Scientist: Our target is a quinol monooxygenase. Where does the nanobody meet it?

Colleague: At a site made of helices, a neighbouring strand and a little loop, where charged side chains mix with hydrophobic ones. All structures and outcomes here are computed predictions rather than measurements, and real binding may differ.

Scientist: The target sequence is: MENVVITAVLSSKPGMEESLYKVLQKVVEPSRNEEGCMTYQLHQSLDDVGTFIFYEIWKNEEAVQSHIMSEHYKAYREQAESLIETRHVYRMKMV

The starting nanobody is: QVQLQESGGGLVQPGGSLRLSCAASGSIGRIDFMGWYRQPPGKQREWVATILYNGRASYADSVKGRFAISRDNAKNTVYLQMNDLKPEDTAVYYCNADGGRGRSWGQGTQVTVSS

Co-folded model of the target and the binder:
């Protein structure tokens, strides 16, 4: 059973950096508490305070899908949508 | 800004097949993830299958080997070929598209499997 590695890269709209940070931070602890969550980390770029990365490791795809159907994930996506300029998600495996 | 329109649902006997389609329209950039979810009568919506832009597909255990997801990136359309249908596959099937910034859901198409 291969773990699923996810990197999500988010850029805020100009002026929305702090608001986005607060939204993103709220989803961290609930996500870490999910049964299938192995790693859930939020990073902020030192070079651009409006750039954030989630680095996530999940047991399997079922765990990922449980995460994206959770209430905390739905809230994060709804609250973040108006604050972000871009969001790109990369599903990965260790090579 | 992405609008999704599902089609292809209907009534089918156990063991039968259906092919669902979902076309995306509107302000369409690259749609990284497209997928299918379903809501059985009286139950919560559940994941069925996801397909990445490069064609890599994933399936819920309950449908592996019976369902096949595919996409046509030029048409921004995702398909779900459903074979060997069972009564427990009865549900409203919803298309989902996630372009990164936001995600969209279709209105759903009813699939009913009964003898």

Numbering runs sequentially along each chain, without an antibody scheme. What holds the two together?

Colleague: The binder's Y37, R45, W47, T50 and S58 meet a helical patch containing target E61, E62, Q65 and M69. Its CDR3 loop reaches target R77 and R87 and their neighbours.

Scientist: The first mutant has D to L at position 32 in CDR1 and L to I at position 52 in CDR2. D32 has no steady contact, and L52 grazes target R91. Would swapping to it improve our hit?

Colleague: No, a large predicted setback, with no reliable binding arrangement. The sparse original contacts don't explain it.

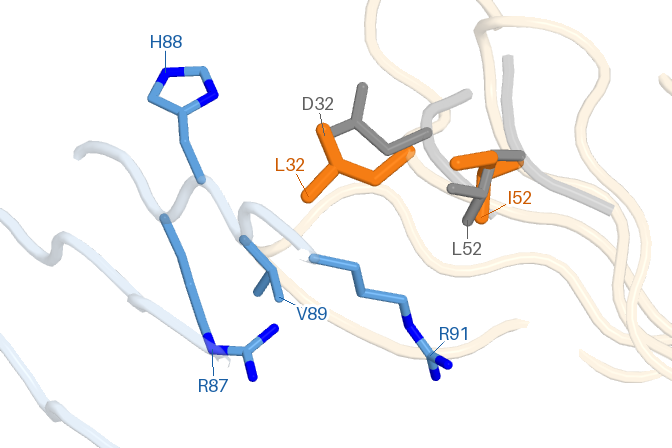
D32L and L52I overlaid on the earlier pose near target R87, H88, V89 and R91, with old side chains gray, new ones orange and target residues blue. Each close-up shows one of several predicted models, with close polar atoms joined by dashes; the text goes by what most predictions agree on, which may be fewer bonds.

Scientist: Next come Y to R at position 53 in CDR2 and R to W at position 103 in CDR3. Y53 has no stable partner. R103 hydrogen-bonds to the backbone of target I68, rests on Y73 and sits near the like-charged R77. Harmful or helpful?

Colleague: Neither, by prediction, so the starting sequence remains the working design. R53 finds no partner either, while W103 lies against target I68, Y73, K74 and R77. Elsewhere, binder D98 gains a salt bridge to target R87, and binder D61 loses a backbone hydrogen bond to target E62. Gains and losses may cancel.

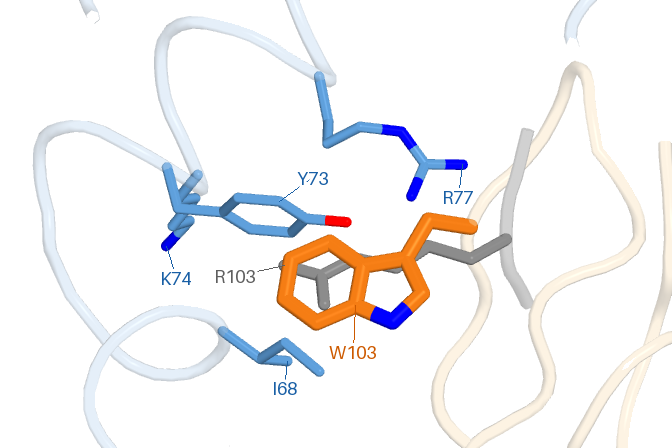
R103W beside target I68, Y73, K74 and R77.

Scientist: Take G to L at position 100 in CDR3, where the glycine backbone hydrogen-bonds to target R77 and R87. Would that bind any differently?

Colleague: Yes, far more weakly in the prediction, which finds no dependable placement. The loop may need glycine's small size or flexibility to approach those arginines comfortably.

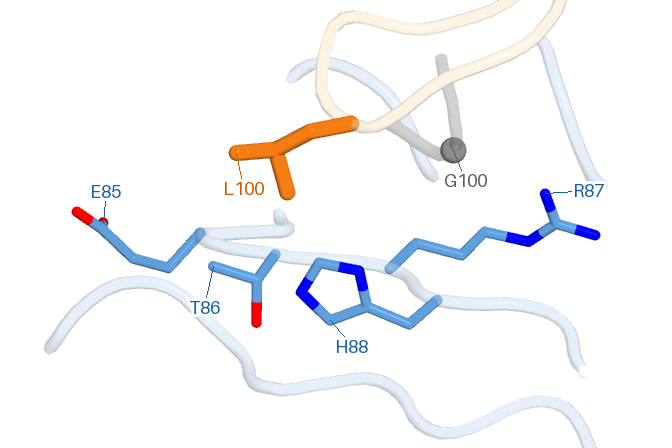
G100L overlaid on the earlier pose near target E85, T86, R87 and H88.

Scientist: What about F to K at position 33 in CDR1, with G to W at position 100? F33 leans on target V89 and R91, and G100 makes those backbone bonds. Affinity-enhancing or reducing?

Colleague: Expected to be strongly reducing, and the complex becomes uncertain. Tryptophan could crowd the loop, and lysine could repel target R91, but the effects can't be separated.

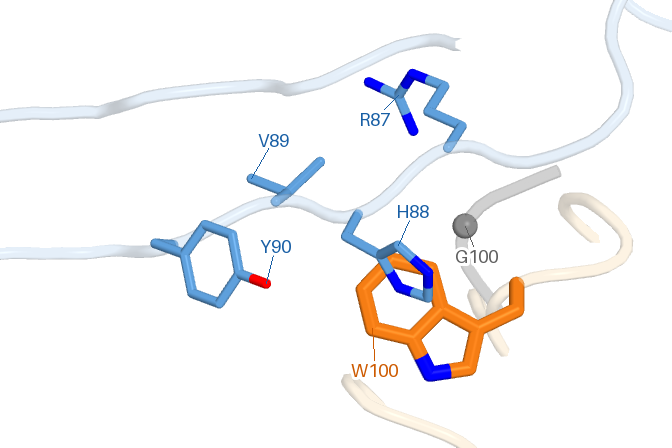
G100W overlaid on the earlier pose near target R87, H88, V89 and Y90.

Scientist: Now D to E at position 32 and D to Y at position 98 in CDR3. D32 lacks a steady partner, while D98 forms a salt bridge with target R77. A gain or a loss, in your view?

Colleague: A large computed loss, without a convincing docked position. Removing the salt bridge seems the likelier cause, though neither edit is isolated.

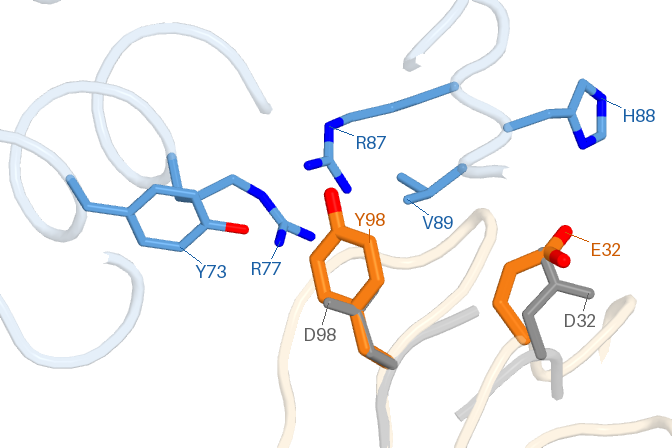
D98Y and D32E overlaid on the earlier pose near target Y73, R77, R87, H88 and V89.

Scientist: L to I at position 52 alone, replacing the leucine that brushes target R91: keep or toss?

Colleague: Toss; predicted binding worsens sharply, and no clear arrangement emerges. So this edit does damage even without D32L. Isoleucine branches closer to the backbone and might disturb CDR2, but that faint contact doesn't explain so large an effect.

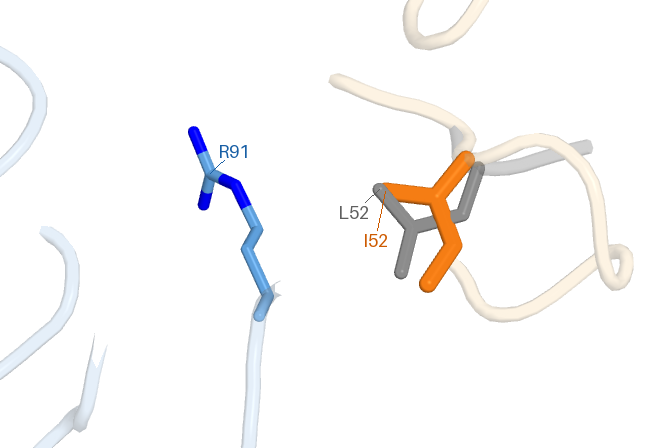
L52I overlaid on the earlier pose near target R91.

Scientist: Consider G to W at position 102 in CDR3, where glycine only skims target R77 and E81. Would that swap improve our hit?

Colleague: Yes, a large predicted improvement, and this becomes the working design. The W102 backbone hydrogen-bonds to target R77, although binder F33 loses its contact with target V89, and binder D61 its bond to target E62. Since the new bond comes from the backbone, the side chain may help by holding the loop in a suitable shape.

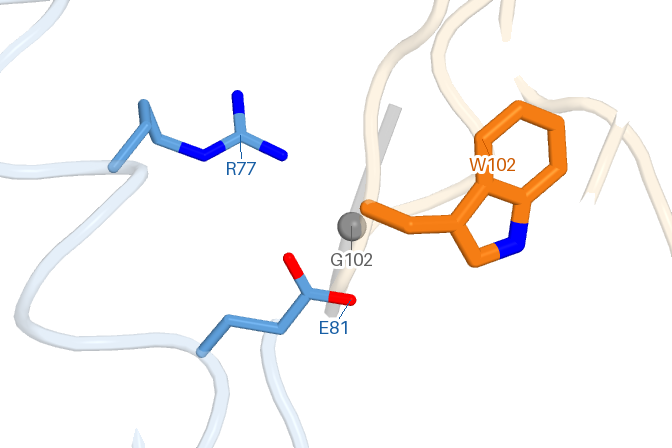
G102W beside target R77 and E81.

Scientist: With W102 in place, would G to E at position 100 change binding? The glycine still bonds to target R77 and R87.

Colleague: Yes, it is modelled as much weaker. E100 rests on target H88 and loses both backbone bonds, while binder R103 gains packing on target I68. An acid near arginines sounds attractive, but backbone fit appears to matter more here.

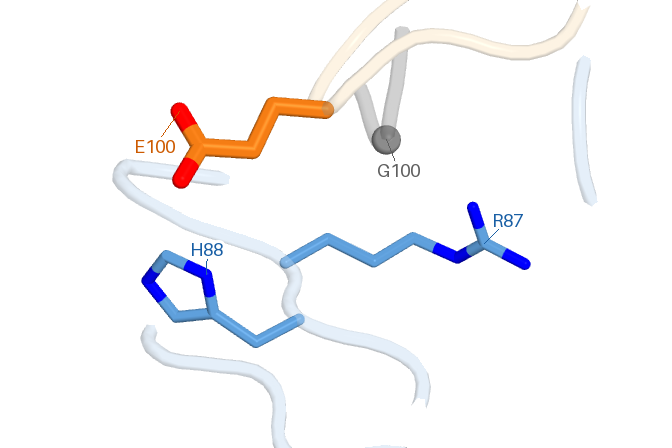
G100E beside target R87 and H88.

Scientist: And G to L at position 100 on this new background, replacing the same arginine-binding glycine? Harmful or helpful?

Colleague: Very harmful, according to the prediction, with no trustworthy placement. W102 apparently cannot make up for a bulky side chain here.

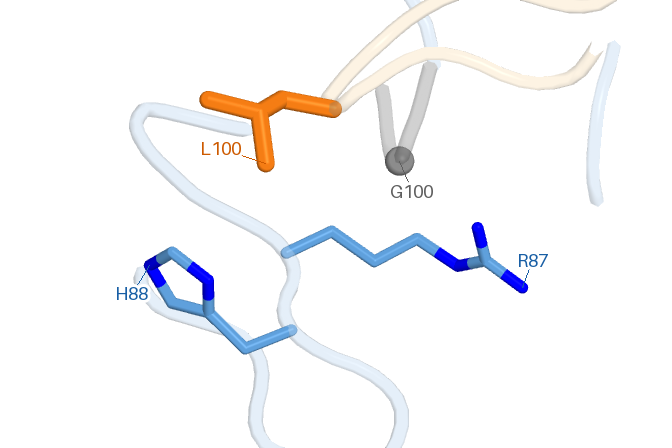
G100L with target R87 and H88.

Scientist: Next are F to L at position 33 and T to I at position 50 in CDR2. F33 now just grazes target R91, and T50 hydrogen-bonds to target Q65. Should affinity rise or fall?

Colleague: It is expected to fall steeply, and the binder has no settled position. Isoleucine lacks threonine's hydroxyl, so losing the bond to Q65 is a plausible cause, though L33 may contribute.

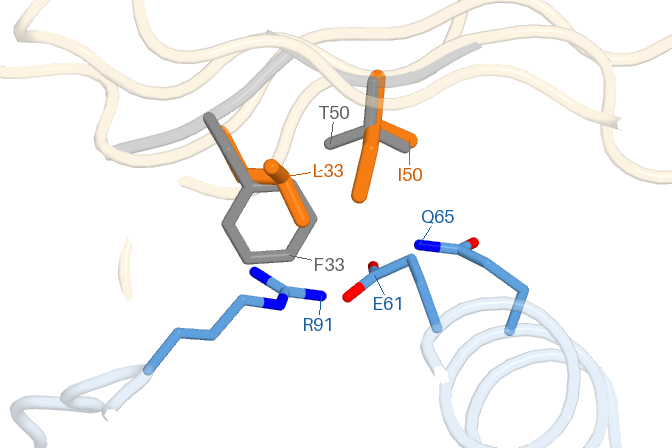
T50I and F33L overlaid on the earlier pose near target E61, Q65 and R91.

Scientist: Is R to Y at position 103 a gain or a loss? The arginine still bonds to the backbone of target I68 and lies on Y73, close to R77.

Colleague: Seemingly a wash in the prediction, so R103 stays. Y103 packs against target I68, Y73 and R77. Binder F33 picks up target I68, while binder R45 leaves target M69. Ring packing and relief of charge repulsion may just repay the lost contacts.

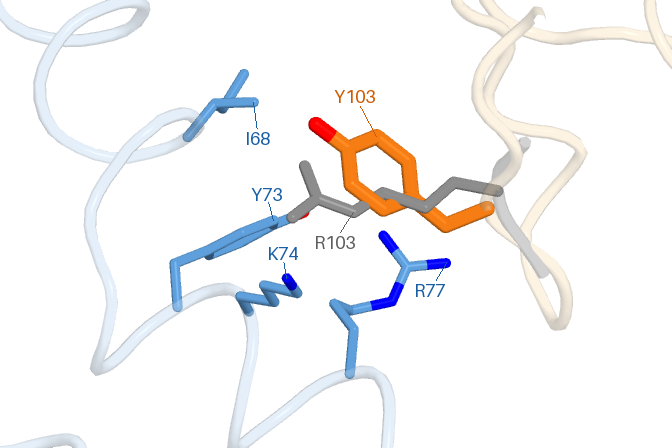
R103Y beside target I68, Y73, K74 and R77.

Scientist: D to Q at position 98, the salt-bridge partner of target R77: keep or toss?

Colleague: Toss; computed binding is far worse, with no well-defined complex. Glutamine is polar but neutral and longer, which suggests that aspartate's charge, its reach or both matter.

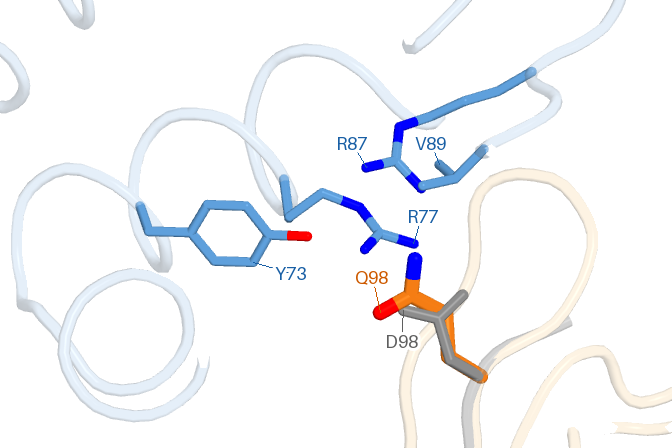
D98Q overlaid on the earlier pose near target Y73, R77, R87 and V89.

Scientist: Suppose we take F to R at position 33 and S to R at position 58 in CDR2. F33 brushes target R91, and S58 sits against target E61. Would that improve on the working design?

Colleague: No, a major predicted setback, leaving the placement unresolved. R58 could in principle pair with target E61 but may be too large, and R33 may repel target R91. Either could be responsible.

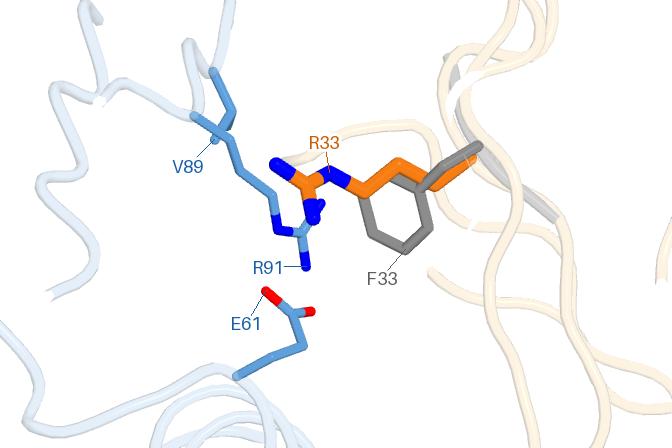
F33R overlaid on the earlier pose near target E61, V89 and R91.

Scientist: Now combine G to L at position 100 with R to Y at position 103. G100 bonds to target R77 and R87, and R103 touches target I68 and Y73. Harmful or helpful?

Colleague: Harmful, as modelled, though less so than G100L alone. L100 keeps both backbone bonds, and Y103 lies against target Y73, K74 and R77. The tyrosine may steady the loop enough to accommodate leucine. The remaining cost could be strain, but the contacts don't show it.

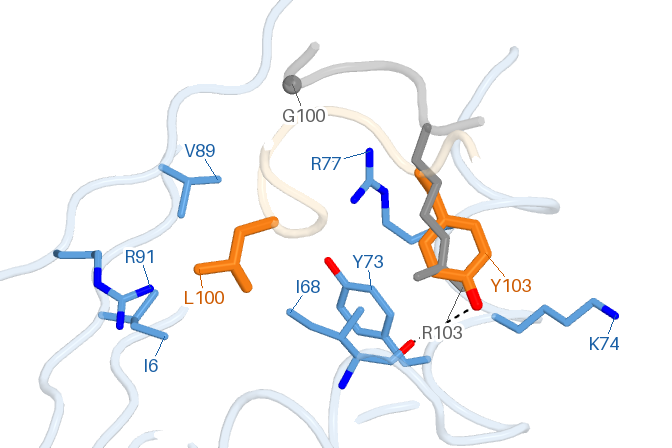
R103Y and G100L with target I6, I68, Y73, K74, R77, V89 and R91.

Scientist: Would F to V at position 33, with R to W at position 103, bind any differently? F33 skims target R91, while R103 contacts target I68 and Y73 near the positive R77.

Colleague: Yes, more strongly by prediction, and both edits join W102 in the working design. V33 has no steady contact, W103 packs against target Y73, K74 and R77, and binder R45 loses target M69. A broad, neutral ring plausibly suits that aromatic and basic patch. Still, W103 brings no net gain in the earlier pairing with R53, and V33 never appears alone, so the credit belongs to the pair.

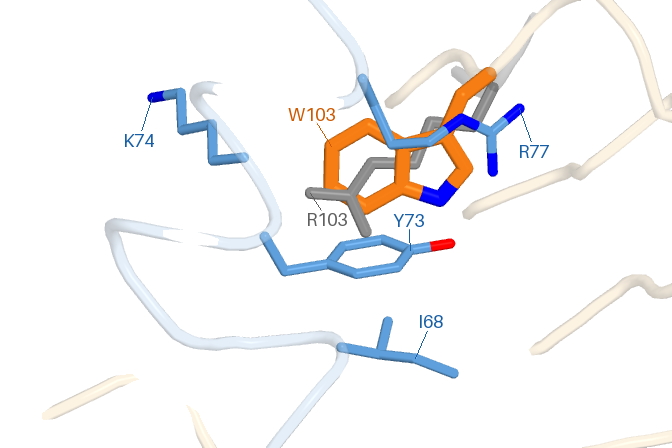
R103W with target I68, Y73, K74 and R77.

Scientist: Then W to Y at position 102 and W to F at position 103. The W102 backbone bonds to target R77, and W103 covers target Y73, K74 and R77. Enhancing or reducing?

Colleague: Expected to reduce affinity. Y102 keeps the backbone bond, and F103 touches target I68, Y73 and R77 but not K74. Smaller rings may cover the surface or support the loop less well, though which position matters is unclear.

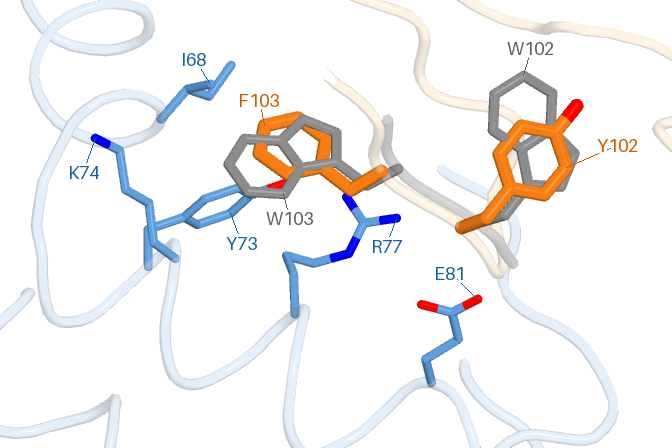
W102Y and W103F beside target I68, Y73, K74, R77 and E81.

Scientist: How about D to N at position 98? The aspartate now forms salt bridges with both target R77 and R87. Gain or loss?

Colleague: A heavy predicted loss, with no reliable binding geometry. Asparagine is nearly the same size but uncharged. Together with the tyrosine and glutamine mutants, that points to the negative charge as the important feature.

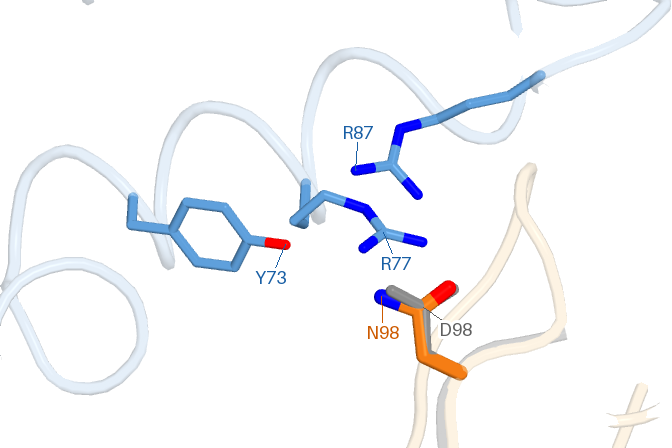
D98N overlaid on the earlier pose near target Y73, R77 and R87.

Scientist: R to F at position 101 in CDR3. The arginine hydrogen-bonds to the backbone of target I84 and rests on I84 and E85, though near the like-charged K13. Keep or toss?

Colleague: Toss; modelled binding worsens greatly. F101 still touches target I84 but loses the hydrogen bond and the E85 contact, while binder Y37 gains packing on target Q65. Arginine's interactions seem to outweigh any repulsion from target K13.

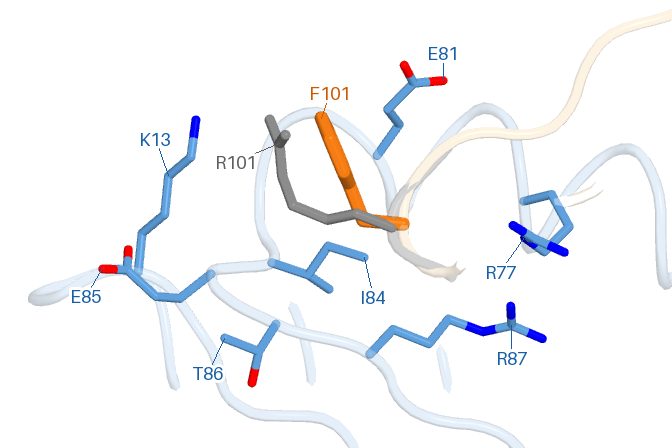
R101F among target K13, R77, E81, I84, E85, T86 and R87.

Scientist: Which design comes out best overall?

Colleague: The one carrying F33V, G102W and R103W. It is predicted to bind far better than the start, with a confidently modelled interface. Its sequence is: QVQLQESGGGLVQPGGSLRLSCAASGSIGRIDVMGWYRQPPGKQREWVATILYNGRASYADSVKGRFAISRDNAKNTVYLQMNDLKPEDTAVYYCNADGGRWWSWGQGTQVTVSS

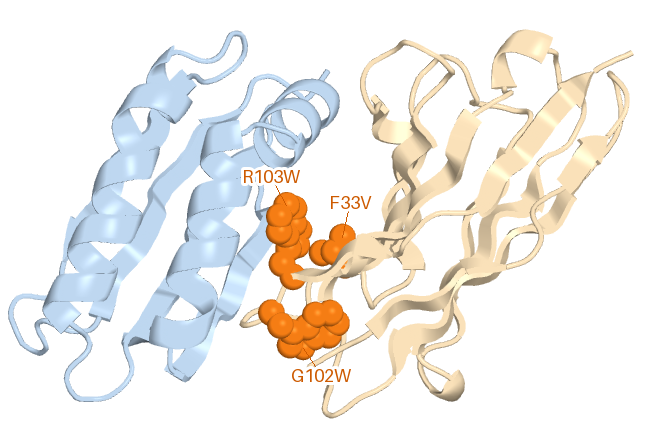
The whole final complex, with the target pale blue, the binder pale orange and the side chains changed by F33V, G102W and R103W as orange spheres.

Scientist: So what does this target want from a binder?

Colleague: The predictions favor a CDR3 fitted around target R77 and R87. That means a negative aspartate at 98 to pair with both, glycine at 100 to offer its backbone, and arginine at 101 to reach target I84 and E85. They also favor tryptophan at 102, where the backbone bonds to target R77, and, alongside V33, tryptophan at 103 against target Y73, K74 and R77.

Outside that loop, the favored design keeps Y37 and T50 hydrogen-bonded to target Q65, W47 and S58 against target E61, and leucine at 52 against target R91. The predictions argue against neutralizing binder position 98, enlarging 100, or putting phenylalanine at 101 or isoleucine at 52. With less certainty about the individual edits, they also disfavor shrinking both CDR3 tryptophans, removing the hydroxyl at 50, and adding positive charge at 33 or 58.